Tuning a minibinder against a fungal ubiquitin-like protein

The starting design was a helical minibinder of 86 residues, seated against the beta sheet and C-terminal tail of a ubiquitin-like domain-containing protein from sordariomyceta. The target sequence may represent just one domain of that protein. All structures and binding effects described here were computed, and it would take experiments to confirm them.

Target sequence: MLIKVRTLTGKEIELDVEADNKIERVKEKVEEKEGIPPVQQRLIYGGKQMADDKLVQDYDLEPGATLHLVLALRGGI

Starting design: PPGASFEEIERVGDEIVDEIVKNLPPVLSKSEIQKLVLRALRILRRKFPANRKFFEGGGSARENMEYVELQIRLRRRAEAALKAKQ

A model of the two together, with the target as the first chain:
């Protein structure tokens, strides 16, 4: 299933994801294209932050869905 | 105390980015600009402790989209400030 990730520069990258992929695997695919480590990624879909341990199918993504990629702050320090 | 508005966070964010850029070279790599934005976000989070959820991803759907808008704004501000030094 093809989805789009919109980066902070406004660039849209296409990813081929499977319904049973974890979101952490999606972030690895983003790293391959954008060079941002998964720990620094926050993915937002429909105003909801996506959790690493959930599956693509848990978010009811449709083909051509657009996710927003932003930088994550680590908690505390 | 109640949290700051998004508009106030944006205004202060611009000021923080401008100040950081003053002490940096006029050209930065993609990764250096990302680090600049992260530094500005950390300073903002420290400056607005009542808004912690906004910065750490615990906010509403609207706040999550405002956080996207904030990061786009800070990156654009950094790029504009760096270009002005050239």
């Amino acid at each position: 299933m093809l989805i789009k990730v919109r980066t902070l520069t406004g660039k849209e990258i296409e990813l081929d994801v499977e319904a049973d992929n974890k979101i952490e695997r999606v972030k690895e695919k983003v790293e391959e294209k954008e060079g941002i480590p998964p720990v620094q990624q926050r993915l937002i879909y429909g105003g909801k932050q996506m959790a690493d341990d959930k599956l693509v199918q848990d978010y009811d993504l449709e083909p051509g869905a657009t996710l927003h990629l932003v930088l994550a702050l680590r908690g505390g320090i | 105390p109640p949290g700051a508005s998004f508009e106030e966070i944006e205004r202060v964010g611009d000021e923080i980015v401008d100040e950081i850029v003053k002490n940096l070279p006029p050209v930065l790599s993609k990764s250096e600009i990302q680090k600049l934005v992260l530094r500005a976000l950390r300073i903002l989070r420290r400056k607005f402790p009542a808004n912690r959820k906004f910065f750490e991803g615990g906010g509403s759907a609207r706040e999550n989209m405002e956080y996207v808008e904030l990061q786009i704004r800070l990156r654009r501000r950094a790029e504009a400030a760096l270009k002005a030094k050239q």

The binder's second helix ran from target E34 and I36 to the tail, laying V37, L38 and L41 against target L71 and L73. Its fourth helix covered the hydrophobic patch formed by target L8, I44 and V70, while the backbone of its third helix hydrogen-bonded to target R42. Each trial made one mutation in the binder and was compared with the baseline, meaning the best design up to that point.

Trial 1 made R75Y in the fourth helix, where the arginine had rested against target L8 and T9. With this mutation, recognition of the target was predicted to improve, and the variant became the baseline. The tyrosine lay against the same residues, although binder K30 lost its salt bridge to target E34 and binder Q71 lost its packing on target L8. The contacts alone did not explain the gain, but a broad aromatic ring may have covered this loop better than a flexible, charged chain.

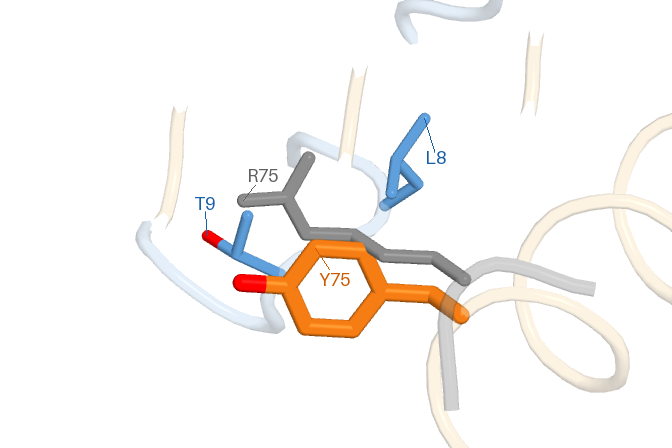
R75Y beside target L8 and T9, with the old side chain in gray, the new one in orange and the target's residues in blue. Only one of the repeated predictions is pictured each time, with dashes for its possible hydrogen bonds; the discussion ignores those that don't recur across predictions.

Trial 2 made L38F in the second helix, replacing a leucine that touched target L71 and L73. Scoring suggested essentially unchanged binding, so the leucine stayed. The phenylalanine kept both partners, while binder Q34 gained contact with target L8 and binder R45 hydrogen-bonded to the backbone of target I77. Leucine apparently already supplied the hydrophobic surface this spot could use.

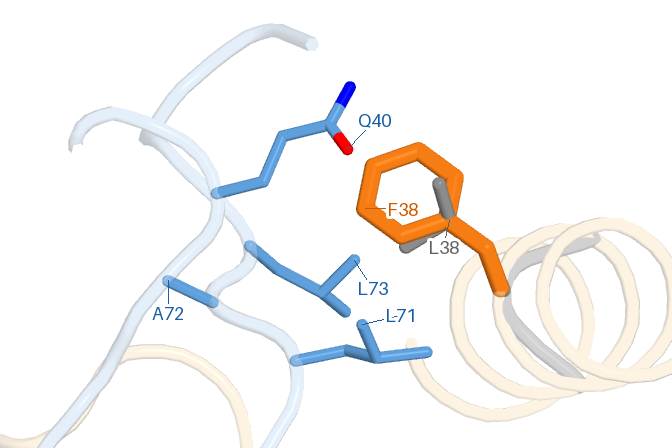
L38F with target Q40, L71, A72 and L73.

Trial 3 made R45F farther along the second helix, where the arginine leaned on target L73. The variant was predicted to bind about as well as the baseline and was not kept. The ring also leaned on target L73, and binder Q71 regained contact with target L8. The nonpolar stem of an arginine can pack against a leucine much as a ring does, which may be why the exchange mattered little.

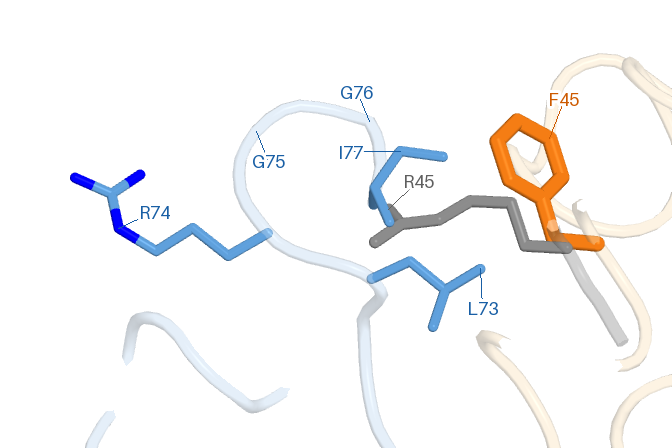
R45F with the target's tail from L73 to I77.

Trial 4 made Q34Y in the second helix. In the baseline, this glutamine only grazed target L8, T9, I36 and L71. Once the mutation was made, predicted recognition improved greatly, and Y34 joined Y75 in the baseline. The tyrosine packed against target L8 and I36 and hydrogen-bonded to target E34. Binder K30 also recovered its salt bridge to target E34 and touched target T9, and binder Q71 settled against target L8. Tyrosine probably suited the site because its ring could fill a loosely occupied hydrophobic space while its hydroxyl met an acidic partner at the edge.

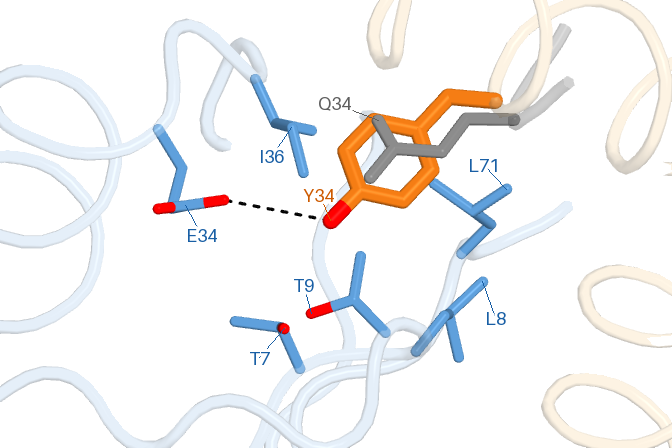
Q34Y with target L8, T9, E34, I36 and L71.

Trial 5 made L41R in the second helix, where the leucine had nestled against target L73. Scoring pointed to poorer binding, and the baseline stood. The arginine touched target A72 instead and came close to the positively charged target R42. Binder Y34 and L38 gained contacts with target L71 and A72, respectively, but binder R45 lost its packing on target L73, as did binder N64 on target I44. The likely cost was charge repulsion together with the loss of a good fit between leucines.

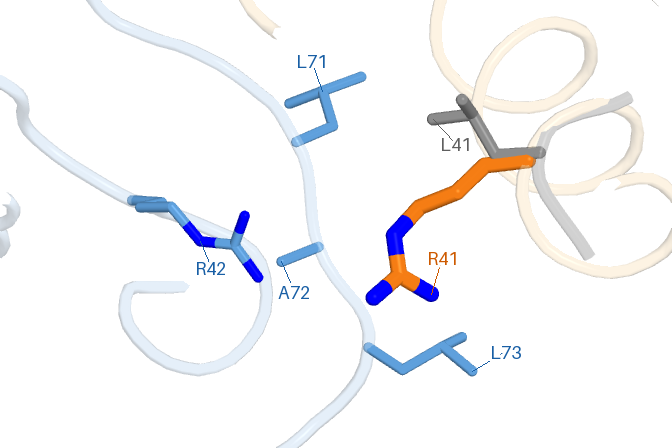
L41R with target R42, L71, A72 and L73.

Trial 6 made F55D in the third helix, at a phenylalanine that only brushed target R42 and L73. This variant was predicted to bind far worse and was dropped. The aspartate kept a faint contact with target L73 and formed no salt bridge with target R42, while binder Y34 gained packing on target L71. Such small changes did not account for so large a loss. The ring may have supported the binder's own fold, or a charge may have been costly in a partly sheltered place.

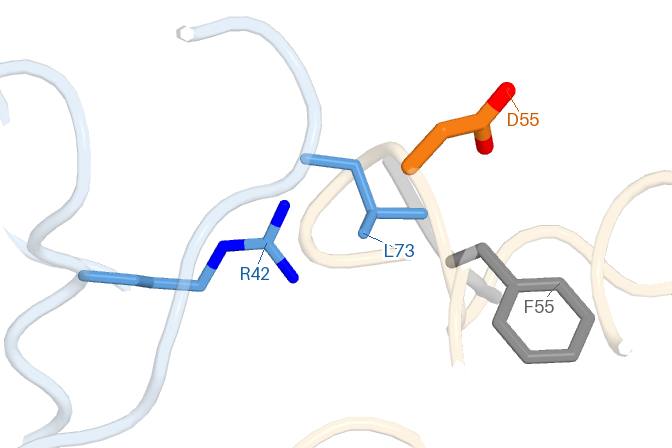
F55D with target R42 and L73.

Trial 7 made Y34T, replacing the tyrosine that lay against target L8 and I36 and hydrogen-bonded to target E34. With threonine there, computed recognition deteriorated sharply, so the tyrosine was retained. The threonine packed only against target L71. Binder K30 lost its hold on target T9 and E34, and binder Y67 no longer packed against target R42. Since both glutamine and threonine fell far short of tyrosine, the position seemed to need reach and a broad nonpolar surface, beyond a mere ability to form hydrogen bonds.

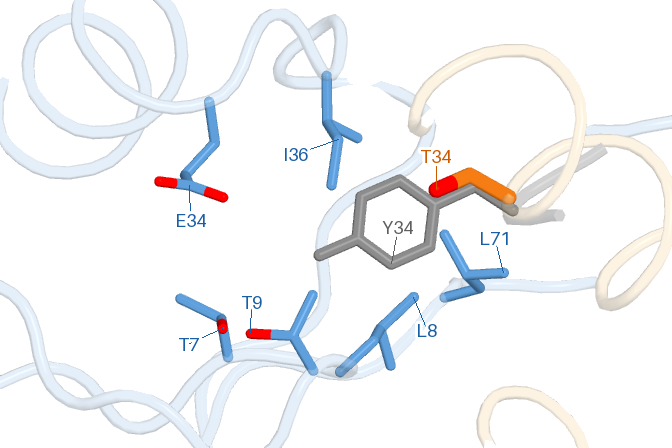
Y34T with target L8, T9, E34, I36 and L71.

Trial 8 made V68N in the fourth helix, where the valine sat on target H68 and V70. Scoring suggested much poorer binding, and the valine stayed. The asparagine touched the same residues and even added a hydrogen bond to target H68. Binder M65 lost its contact with that histidine, while binder Y34 picked up target L71. Burying an amide means stripping away its water, and on this hydrophobic patch the new hydrogen bond probably could not repay the cost.

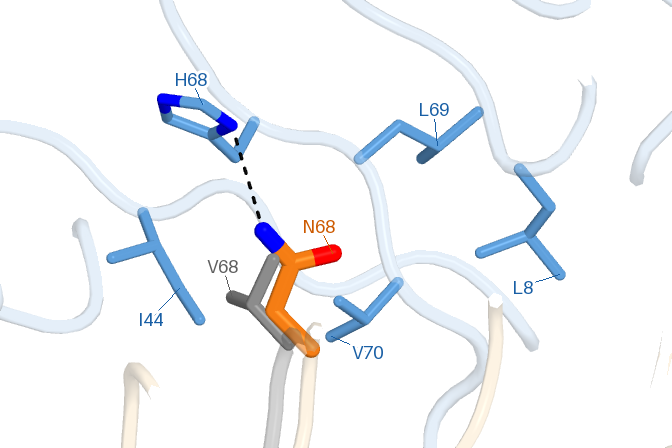
V68N with target L8, I44, H68 and V70.

Trial 9 made I20L in the first helix, at a position with no lasting contact with the target. The variant was expected to bind about the same, and the baseline did not change. The leucine likewise made no steady contact, as suited a conservative swap away from the interface. Binder Y34 again picked up target L71, a contact that accompanied both neutral and unfavorable mutations and so said little by itself.

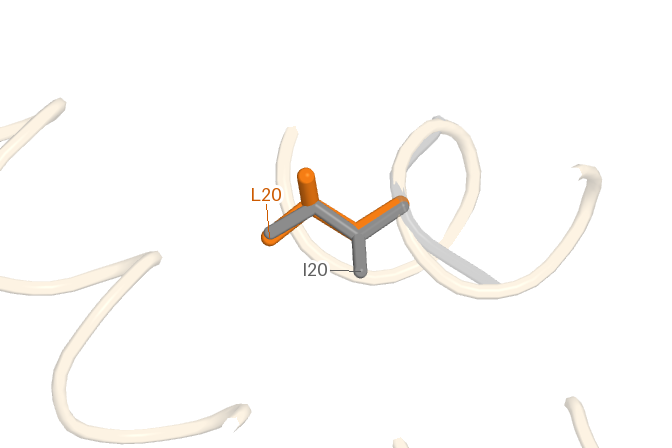
I20L, with no target residue near enough to be drawn.

Trial 10 made K30H in the second helix, where the lysine touched target T9 and formed a salt bridge with target E34. After this mutation, recognition was predicted to continue largely unaltered, and the lysine was left in place. The histidine only skimmed target T9 and the salt bridge disappeared, while binder Y34 gained target L71. Salt bridges exposed to water often contribute little, which may have been the case here. It also suggested that losing this bridge had not been the main trouble with Y34T.

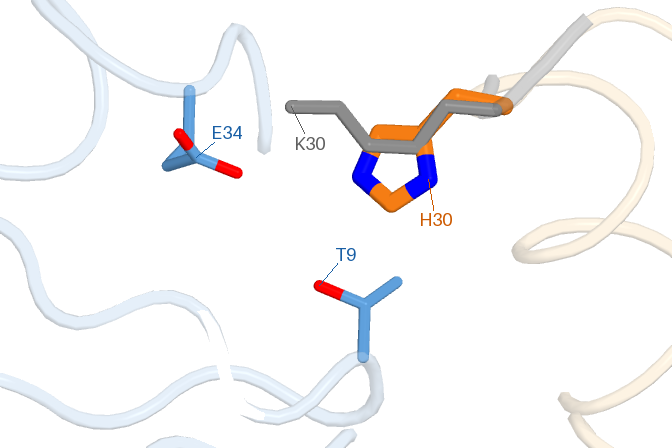
K30H with target T9 and E34.

Trial 11 made R45Y. In this baseline, the arginine lay along target L73 and hydrogen-bonded to the backbone of target R74 and I77. Scoring indicated about the same binding, so the mutation was set aside. The tyrosine kept the contact with target L73 without those hydrogen bonds, and binder Y34 touched target L71. Taken with R45F, this implied that bonds to the end of the tail, which was probably mobile, were dispensable.

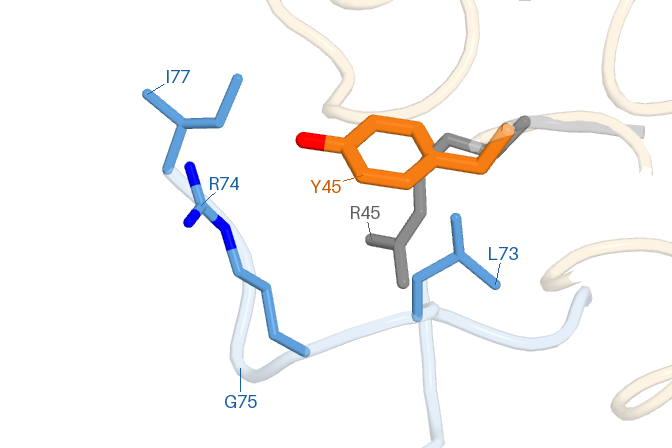
R45Y with target L73, R74, G75 and I77.

Trial 12 made N64D in the fourth helix, where the asparagine packed against target I44 and hydrogen-bonded to the backbone of target G47. The variant was predicted to bind far more weakly and was discarded. The aspartate made only glancing contact with target I44, G47 and Q49, though binder Y34 gained target L71. Aspartate has nearly the shape of asparagine, but its charged side chain cannot donate a hydrogen bond to a backbone carbonyl. Losing that donor and placing a charge beside target I44 probably both contributed.

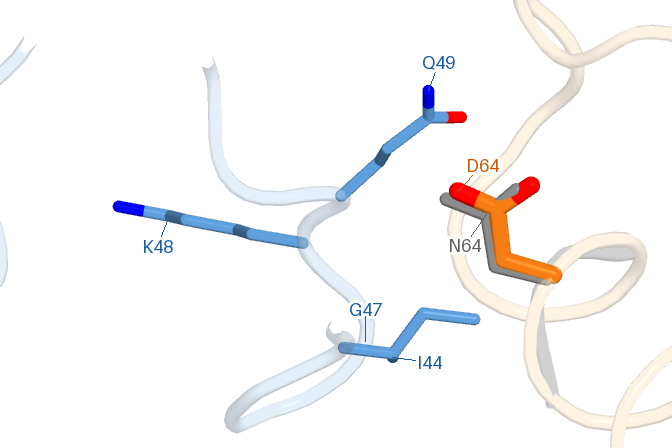
N64D with target I44, G47, K48 and Q49.

Trial 13 made R42K in the binder's second helix, at an arginine that scarcely reached target L73. With lysine in its place, modelled recognition stayed about level, and the arginine was kept. The lysine packed more fully against target L73, but exchanging one long, positive side chain for another at the margin apparently changed too little to matter.

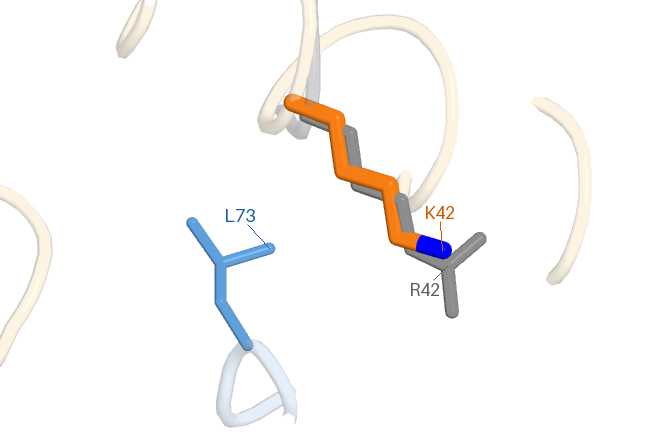
Binder mutation R42K with target L73.

Trial 14 made I72L in the fourth helix, where the isoleucine rested on target L8. Scoring suggested no real change in binding, and the baseline stood. The leucine rested on the same residue, so this contact seemed indifferent to where the hydrophobic side chain branched.

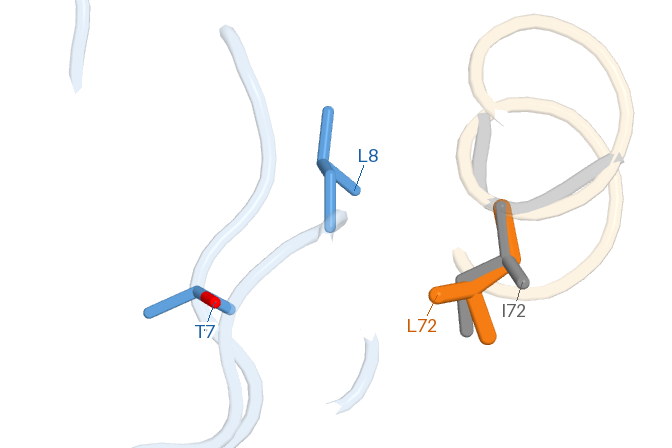
I72L with target T7 and L8.

Trial 15 made Q71N, also in the fourth helix. The glutamine packed against target L8, V70 and L71 and hydrogen-bonded to the backbone of target L71. This variant was predicted to bind better, and N71 entered the baseline alongside Y34 and Y75. The asparagine kept the hydrogen bond and the packing on target L8 and V70, but gave up the packing on target L71. Elsewhere, binder V37 gained contact with target L8, binder L41 with target L71 and binder F55 with target L73, while binder K30 let go of target T9. An amide shorter by one carbon may have let the surrounding hydrophobic residues settle closer to the target.

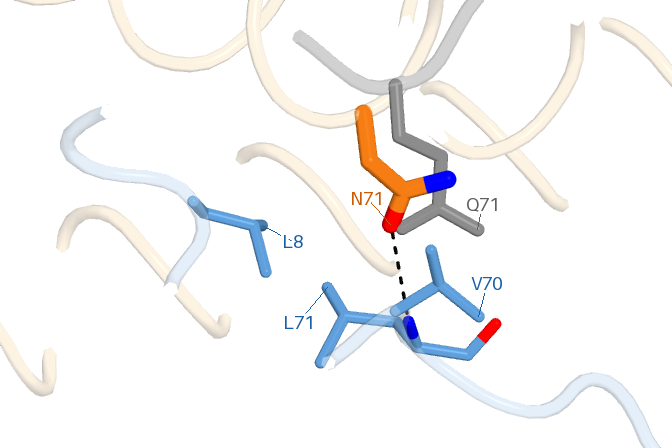
Q71N with target L8, V70 and L71.

Trial 16 made I72L again, now next to binder N71, with the isoleucine still against target L8. In this setting, recognition was predicted to remain much as it was, and the isoleucine stayed. The leucine preserved the contact with target L8, so shortening its neighbor had evidently created no preference between the two shapes.

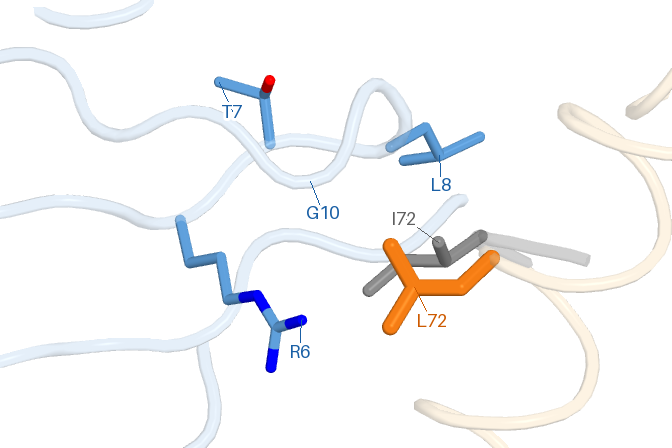
I72L with target R6, T7, L8 and G10.

Trial 17 made A61S in the fourth helix, where the alanine lay against target G47. Scoring suggested similar binding, and the mutation was not carried forward. The serine touched the same glycine without adding a hydrogen bond. It was presumably small enough to fit, with nothing to gain from its hydroxyl.

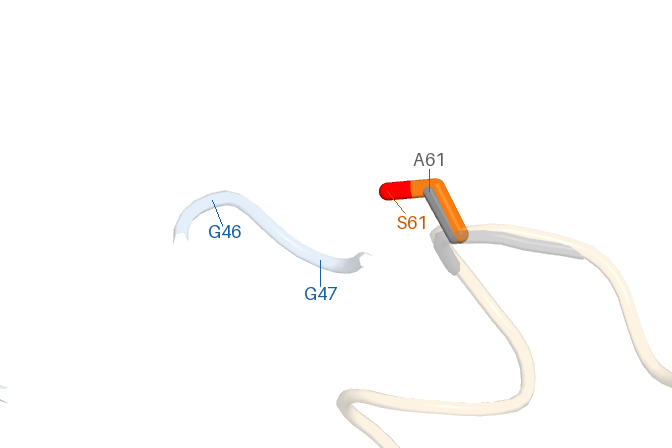
A61S with target G46 and G47.

The best design overall carried Q34Y, Q71N and R75Y. It was predicted to bind far better than the starting design, and its interface was modelled with confidence.

Final design: PPGASFEEIERVGDEIVDEIVKNLPPVLSKSEIYKLVLRALRILRRKFPANRKFFEGGGSARENMEYVELNIRLYRRAEAALKAKQ

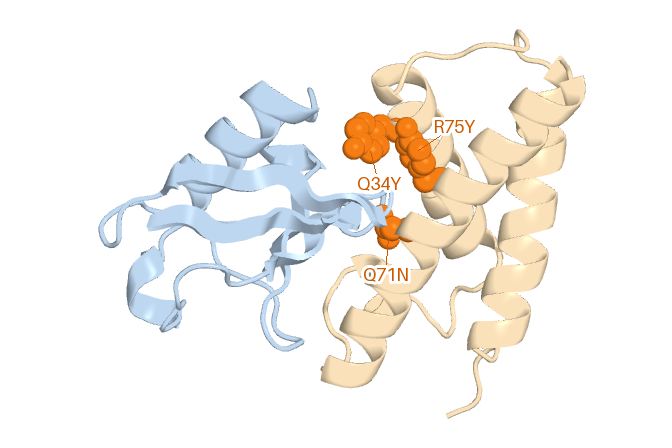
The whole final complex, with the target in pale blue, the binder in pale orange and the side chains that differ from the start as orange spheres.

Against this target, the predictions favored a binder that closely covered the hydrophobic surface running from target L8, I44 and V70 to L71 and L73. On the binder, they favored a tyrosine at position 34 to span target L8, I36 and E34, and another at position 75 over target L8 and T9. They favored nonpolar side chains at binder L41, F55 and V68, even where direct contact looked slight. Neutral amides suited the places facing the target's backbone, with binder N64 bonding to target G47 and the short binder N71 bonding to target L71.

The substitutions tried at binder positions 20, 30, 38, 42, 45, 61 and 72 made little predicted difference. What the predictions favored avoiding in the binder was a smaller polar residue at 34, a positive charge at 41 beside target R42, a negative charge at 55 or 64, and a polar side chain at 68, even one able to add a hydrogen bond.